Tuning a minibinder against a Pseudomonas YopT-type peptidase

The surface this binder covers is mostly helical, a stretch of nonpolar side chains mixed with polar and charged ones. It belongs to a peptidase C58 YopT-type domain-containing protein from Pseudomonas, and the 83-residue minibinder meets it mainly with its second and third helices.

Target sequence: MDPFLKYAKRFGGKCGGLNQVDYIKKYALDTQDGVCYALCLSYIALQAKGINFGSVREQKSIWTFVDGLQCVYDNFRNHRTEHSRLVPEWARVTASLAGLRTLGCIQGAGPSYVEIGNSLKENQGGALLAIGRHACAVFKEKDGRVRFFEPNYGQATFIAWNSFIAFLSCFLHDQKIERQYGFALSKKISVYWYELT

Starting binder: MILDVLDLFKRLRNKSGDPFFRRFAKILLKILRSSEVIFDFSPEEERRILRILIGILKSVGPESGTSDENSERSVRRLSRIAR

Predicted structure:
Amino acid sequence: MDPFLKYAKRFGGKCGGLNQVDYIKKYALDTQDGVCYALCLSYIALQAKGINFGSVREQKSIWTFVDGLQCVYDNFRNHRTEHSRLVPEWARVTASLAGLRTLGCIQGAGPSYVEIGNSLKENQGGALLAIGRHACAVFKEKDGRVRFFEPNYGQATFIAWNSFIAFLSCFLHDQKIERQYGFALSKKISVYWYELT
Amino acid sequence: MILDVLDLFKRLRNKSGDPFFRRFAKILLKILRSSEVIFDFSPEEERRILRILIGILKSVGPESGTSDENSERSVRRLSRIAR
Repeated sequence: MDPFLKYAKRFGGKCGGLNQVDYIKKYALDTQDGVCYALCLSYIALQAKGINFGSVREQKSIWTFVDGLQCVYDNFRNHRTEHSRLVPEWARVTASLAGLRTLGCIQGAGPSYVEIGNSLKENQGGALLAIGRHACAVFKEKDGRVRFFEPNYGQATFIAWNSFIAFLSCFLHDQKIERQYGFALSKKISVYWYELT
Repeated sequence: MILDVLDLFKRLRNKSGDPFFRRFAKILLKILRSSEVIFDFSPEEERRILRILIGILKSVGPESGTSDENSERSVRRLSRIAR
């Protein structure tokens, strides 16, 4: 069974499927290795503006933007910072291109899910989770619902924060997911959170 | 004015002697053409996006000293527009 669907159902998440690979092929994007970072930023920006990602996901223009933004990220991401809480320029610049201001980050040695959970819980709006070379998005609605976006599996919407965190813990520790994304080699999780500019 | 900016990025993409400038101009042109449609940016937001894109292009700079006069001229014109 699909791990995303399995754990979403276990913890009460409502799902809508998506796989970025289908769109990379459909629109012949230049970024063949994936657009997960740019897609997550775009998802957060759209949700923050009240634009349902599902309503624009079939428009070529979103994928053209994502393709370009991912290329910017790919060319600058190797500029490392020594400070785990200092937002690097490449992160601030890429978010700004999507109309997002970066409010803060936790980078590097992947703190416990408690620290990540506290950071995400205290911030309203959207956050990007960078896990190795992969990215996912989290968006907190005003009514307390939590949307989780996984570029290779789709979106899951949870009623409560604790349900989302339980899902996330199971999903990121699933053996298939760990193998797919190489988490066993890098347990580092970085969190970036944003607001509209 | 926006047509002039698009033309300058297209010239950099197509005619710069520096392959680094050509690659970045292509990337930035994708962002510029698509972002307005998707996010419905205001004119002020569009100008800020343009300043960021030009800043990225200038930070790339000539790595080997092989940039040509036409590319440098285009970047200078873009900088004036973004001011």

All structures and outcomes here come from computational predictions assessed at the interface, not from measurement. Each mutant is made from and compared with the working design, the best so far. Target residues are always identified as such; all others are the binder's.

What does F24->T + L53->Y do to the starting binder? It ranks worse. In helix 2, F24 lies against target N75 and F76, whereas the smaller threonine reaches only the latter. In helix 3, tyrosine meets target L97 as leucine does. Reduced coverage at position 24 is a plausible cause, but the mutations cannot be separated.

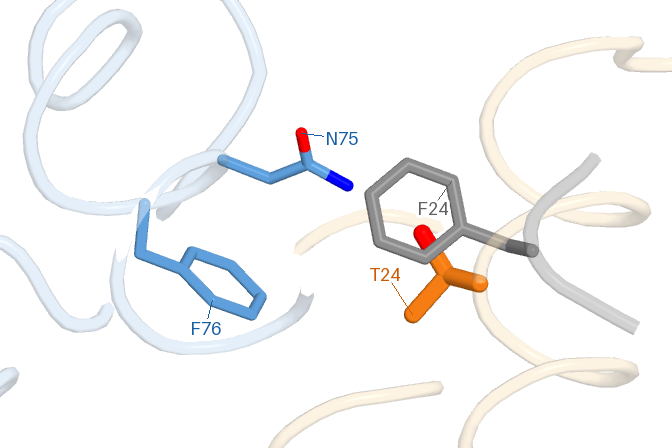
F24->T beside target N75 and F76, with the old side chain gray, the new one orange and target residues blue. Here and below, any dashes link polar atoms that lie close in one sampled model; the text goes by what most predictions agree on, which may be fewer bonds.

How does F24->W fare? Predicted affinity increases, and this becomes the working design. Tryptophan keeps target N75 and trades target F76 for V72, while S34 picks up target S61 and F39 target S42. The broader ring probably covers this part of the target helix better.

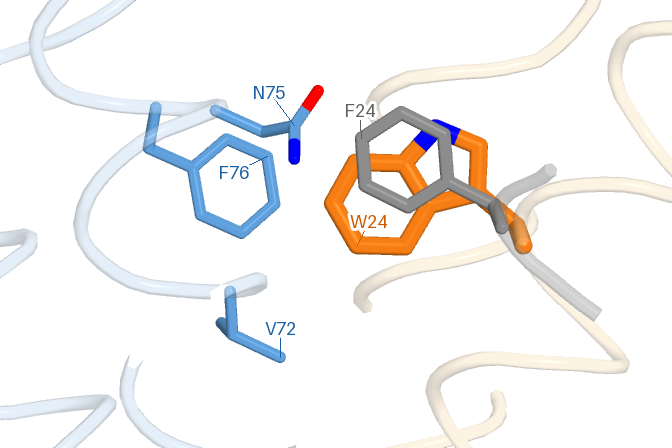
F24->W with target V72, N75 and F76.

What follows from I54->A + A82->T? The mutant ranks far worse. Neither position, in helices 3 and 4 respectively, holds a steady target contact before or after. Yet the binder shifts, and V37 replaces S34 against target S61. Altered packing within the binder may be responsible.

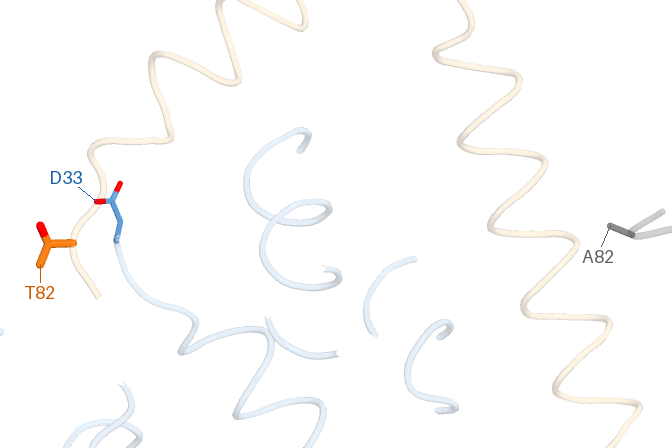
A82->T with target D33, the old binder overlaid on the new pose.

Does I52->K + S71->E change the prediction? It is expected to hurt greatly. I52 in helix 3 rests on target S96 and L97, and lysine keeps only the serine. R23 also loses a hydrogen bond to target N75. Position 71 in helix 4 stays out of contact, so putting a charge beside the target leucine is the likelier culprit, though unproven.

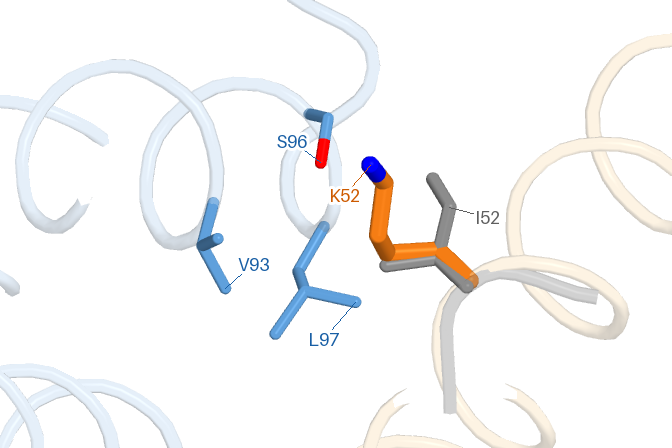
I52->K with target V93, S96 and L97.

What about V75->S, in helix 4? Predicted affinity decreases. Neither side chain steadily touches the target, but the pose moves, and K26 loses its salt bridge to target D30, R23 its hydrogen bond to target N75, and K30 its contact with target G68. Valine may support the fold that positions helix 2.

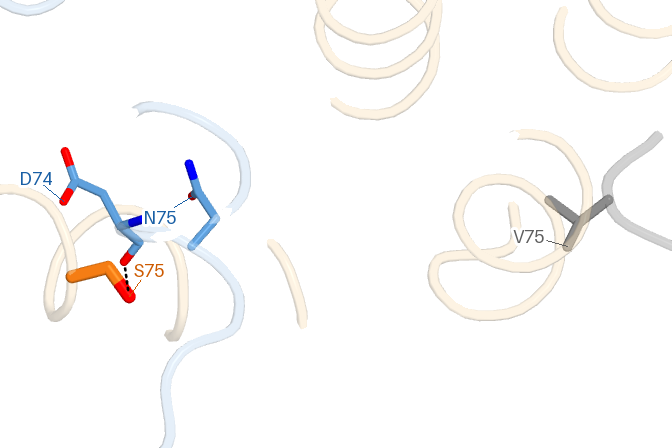
V75->S with target D74 and N75, the old binder overlaid on the new pose.

Where does V37->E rank? About level, so it is not carried forward. This helix 2 valine only grazes target S61, and glutamate forms a hydrogen bond to it. Meanwhile I38 loses target F65 and I56 loses target V93, which may cancel any gain.

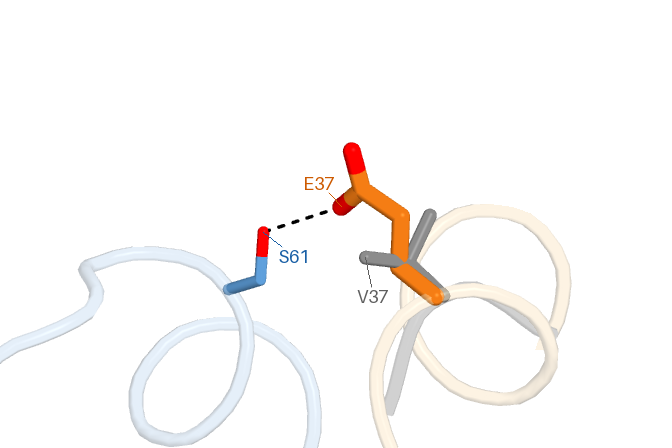
V37->E beside target S61.

What is the effect of I27->M? It is predicted to weaken binding. I27 in helix 2 sits over target G68 and C71, whereas methionine lies on target C71 and N75. S34 also loses target T64 and its hydrogen bond to the backbone of target F65. Glycine leaves a hollow on a helix surface, which branched isoleucine may fill better than flexible methionine.

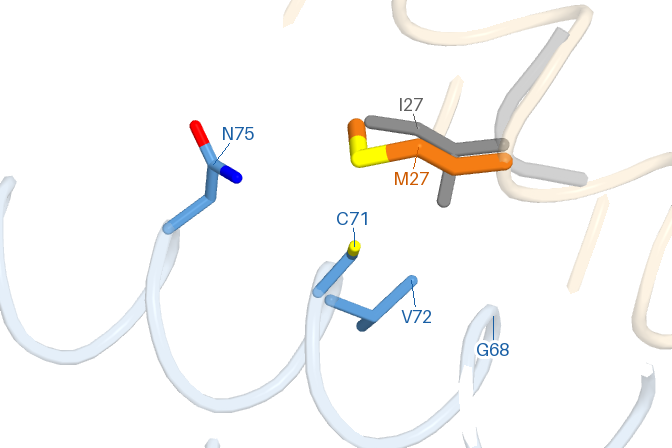
I27->M with target G68, C71, V72 and N75.

How does N70->A compare? It ranks about the same, and the working design stands. This helix 4 position has no lasting target contact as either residue, which fits the result.

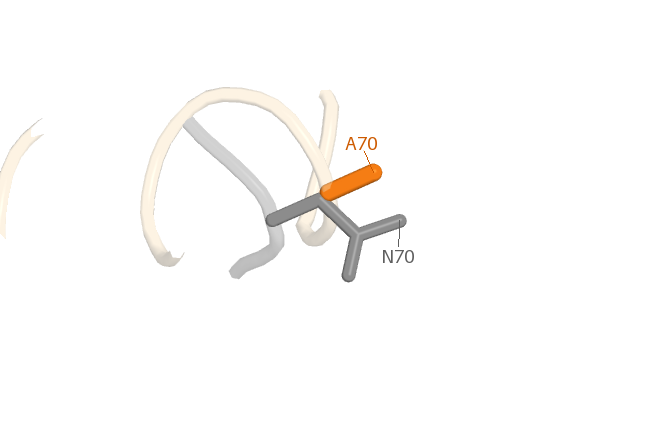
N70->A, with no target residue near enough to draw.

What happens with E36->M + E63->R? The pair is expected to help, and it joins W24 in the working design. Neither position 36 in helix 2 nor position 63 in a loop steadily contacts the target, before or after. Elsewhere V37 gains target S61, F39 gains target A98 and I49 settles onto target L97, while S34 leaves target S61 and F39 leaves target S42. The benefit seems indirect, perhaps through reduced negative charge, and neither mutation can be credited alone.

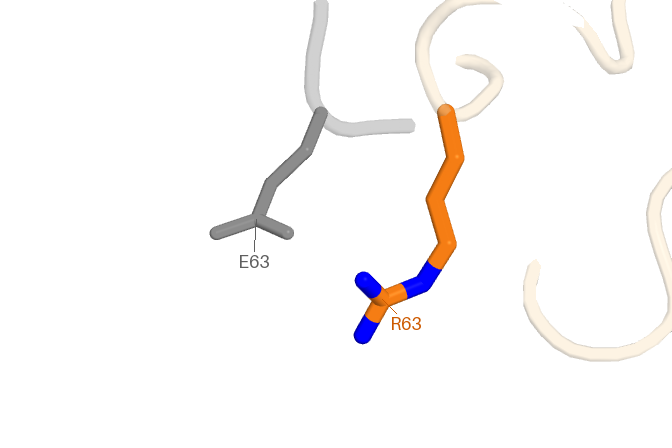
E63->R, the old binder overlaid on the new pose, with no target residue near enough to draw.

What does I49->V do in helix 3? Predicted affinity is essentially unchanged, and isoleucine stays. Valine still reaches target L97, suggesting that a slightly smaller branched side chain suffices.

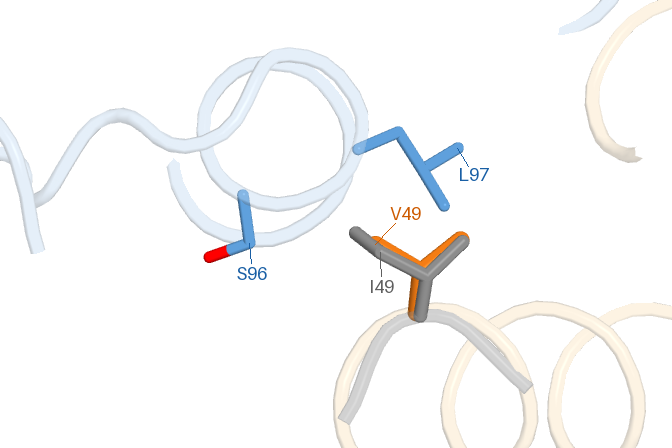
I49->V with target S96 and L97.

And L53->P, a turn further along? It ranks worse. Proline retains the contact with target L97, but I49 slips from that residue to target G99, and F39 loses target A98. Proline cannot donate a backbone hydrogen bond and may distort helix 3.

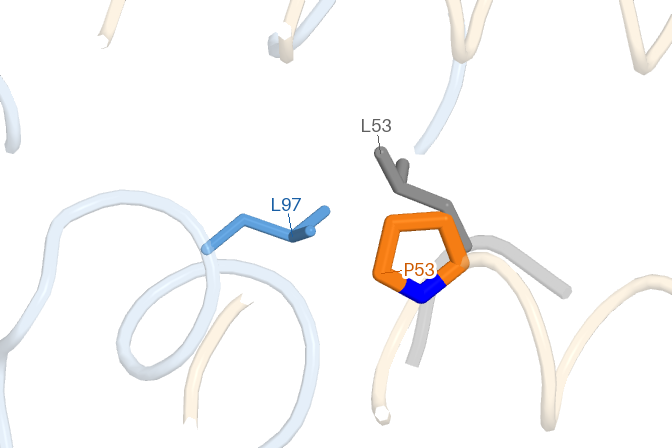
L53->P beside target L97.

How does I49->L + A82->T turn out? It is expected to hurt. Leucine meets target L97 as isoleucine does, I56 gains the same partner, and position 82 remains without a steady contact. The contacts do not explain the decline.

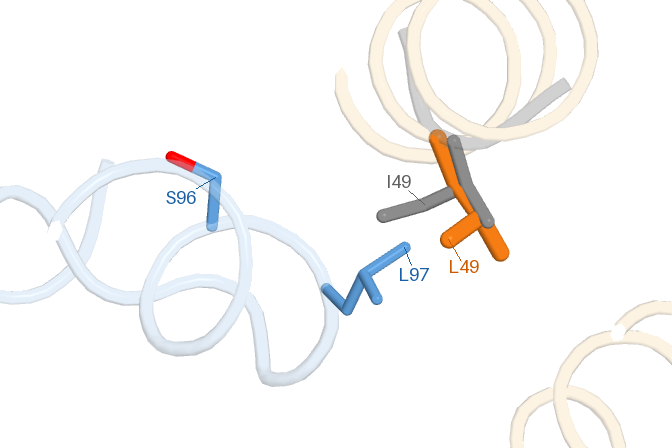
I49->L with target S96 and L97.

What comes of V37->E + A82->T? Predicted affinity decreases, although position 37 still lies against target S61 and position 82 gains no partner. V37->E alone is neutral in an earlier working design, and each mutant carrying A82->T loses ground. That casts suspicion on the threonine, but it is not tested alone.

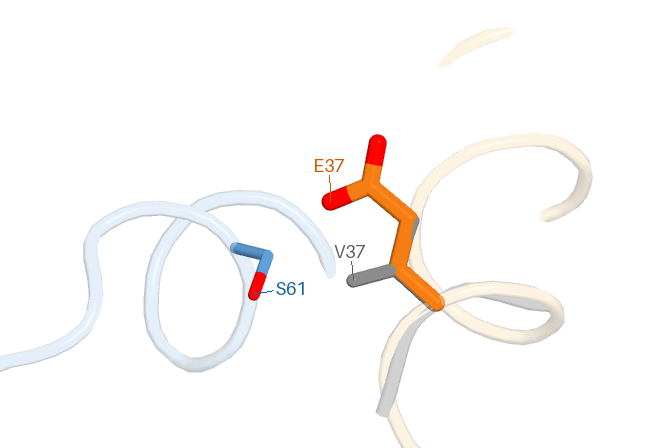
V37->E with target S61.

Where does I31->N + I38->V rank? Far worse. In the working design, these helix 2 isoleucines flank target F65, with I31 also covering target G68 and L69, and I38 target S61 and I62. The mutant cannot be placed reliably on the target, so its contacts are unknown. Burying a polar asparagine here would probably be costly, and shortening I38 may add to the loss.

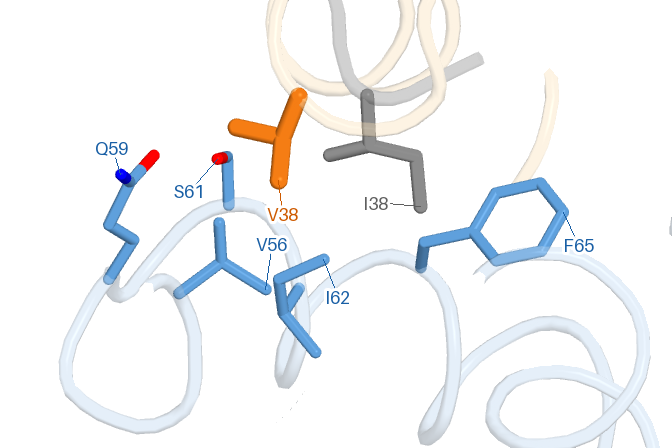
I38->V with target V56, Q59, S61, I62 and F65.

What does K30->I bring? It is predicted to weaken binding. K30 in helix 2 forms salt bridges with target D30 and D67 and leans on target T64. Isoleucine keeps only the threonine contact, and S34 moves its hydrogen bond from the backbone of target F65 to target T64. This acidic spot appears to prefer a positive partner.

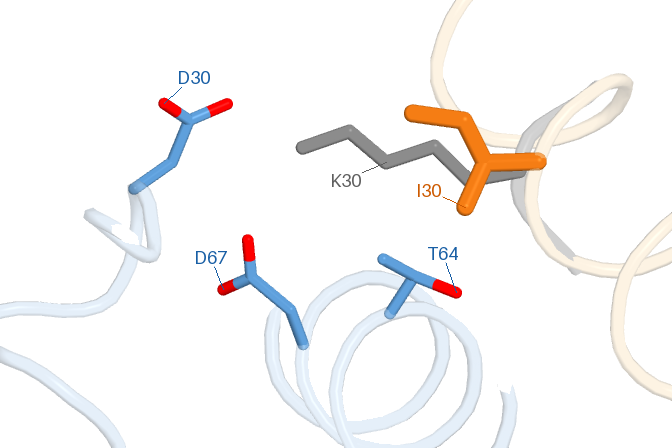
K30->I with target D30, T64 and D67.

How does I27->T + R48->Q fare? Predicted affinity decreases sharply. Threonine still covers target G68 and C71, glutamine in helix 3 gives up arginine's faint contact with target T197, and F39 loses target A98. These changes hardly explain so large a drop, though a hydroxyl may be poorly suited to the nonpolar site around position 27.

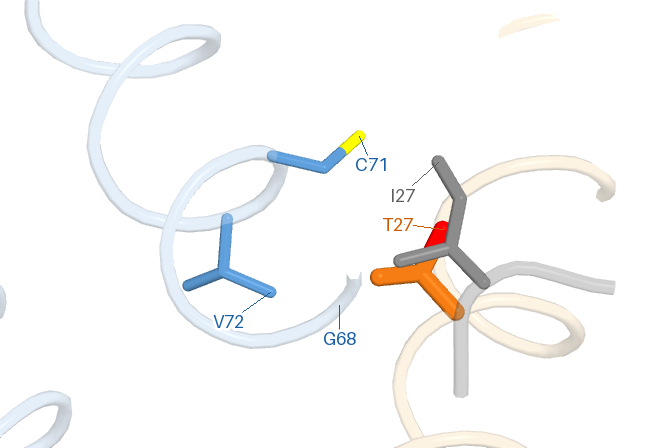
I27->T with target G68, C71 and V72.

What about R48->Y? It ranks worse. Arginine just brushes target T197, and tyrosine just brushes target S96. F39 loses target A98 and I49 loses target L97, so the ring may unsettle neighboring packing while adding little of its own.

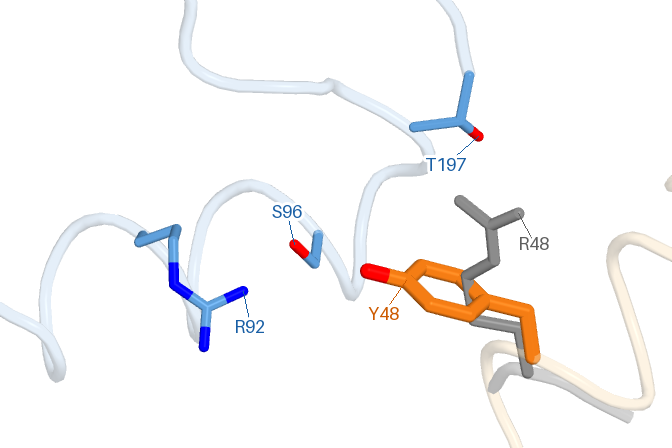
R48->Y with target R92, S96 and T197.

The best design overall carries F24->W + E36->M + E63->R. It ranks far better than the start, and its interface is predicted with confidence.

Final binder: MILDVLDLFKRLRNKSGDPFFRRWAKILLKILRSSMVIFDFSPEEERRILRILIGILKSVGPRSGTSDENSERSVRRLSRIAR

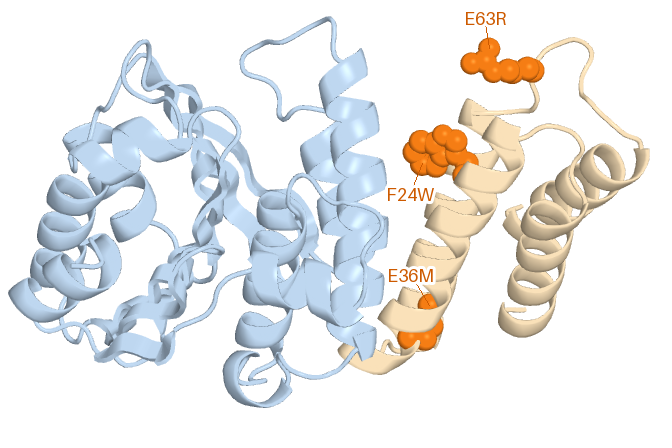
The final complex, with the target pale blue, the binder pale orange and the side chains changed from the start as orange spheres.

What, then, does this target want from a binder? The predictions favor a nonpolar face on helix 2: a large aromatic at 24 against target V72 and N75, isoleucine at 27 over target G68 and C71, and I31, I38 and F39 around target F65, whose backbone hydrogen-bonds with S34. Alongside, they favor positive charge at 30 facing target D30 and D67, with K26 also pairing with the former. Helix 3 supplies aliphatic side chains at 49, 52 and 53 around target L97, with isoleucine or valine serving at 49, and I56 on target V93.

The predictions disfavor methionine at 27, isoleucine at 30, tyrosine at 48 and proline at 53. Paired mutations suggest, less firmly, avoiding polar or charged replacements at 24, 27, 31 and 52. Away from the interface, the predictions favor keeping V75, probably also I54 and A82, and carrying M36 and R63 together.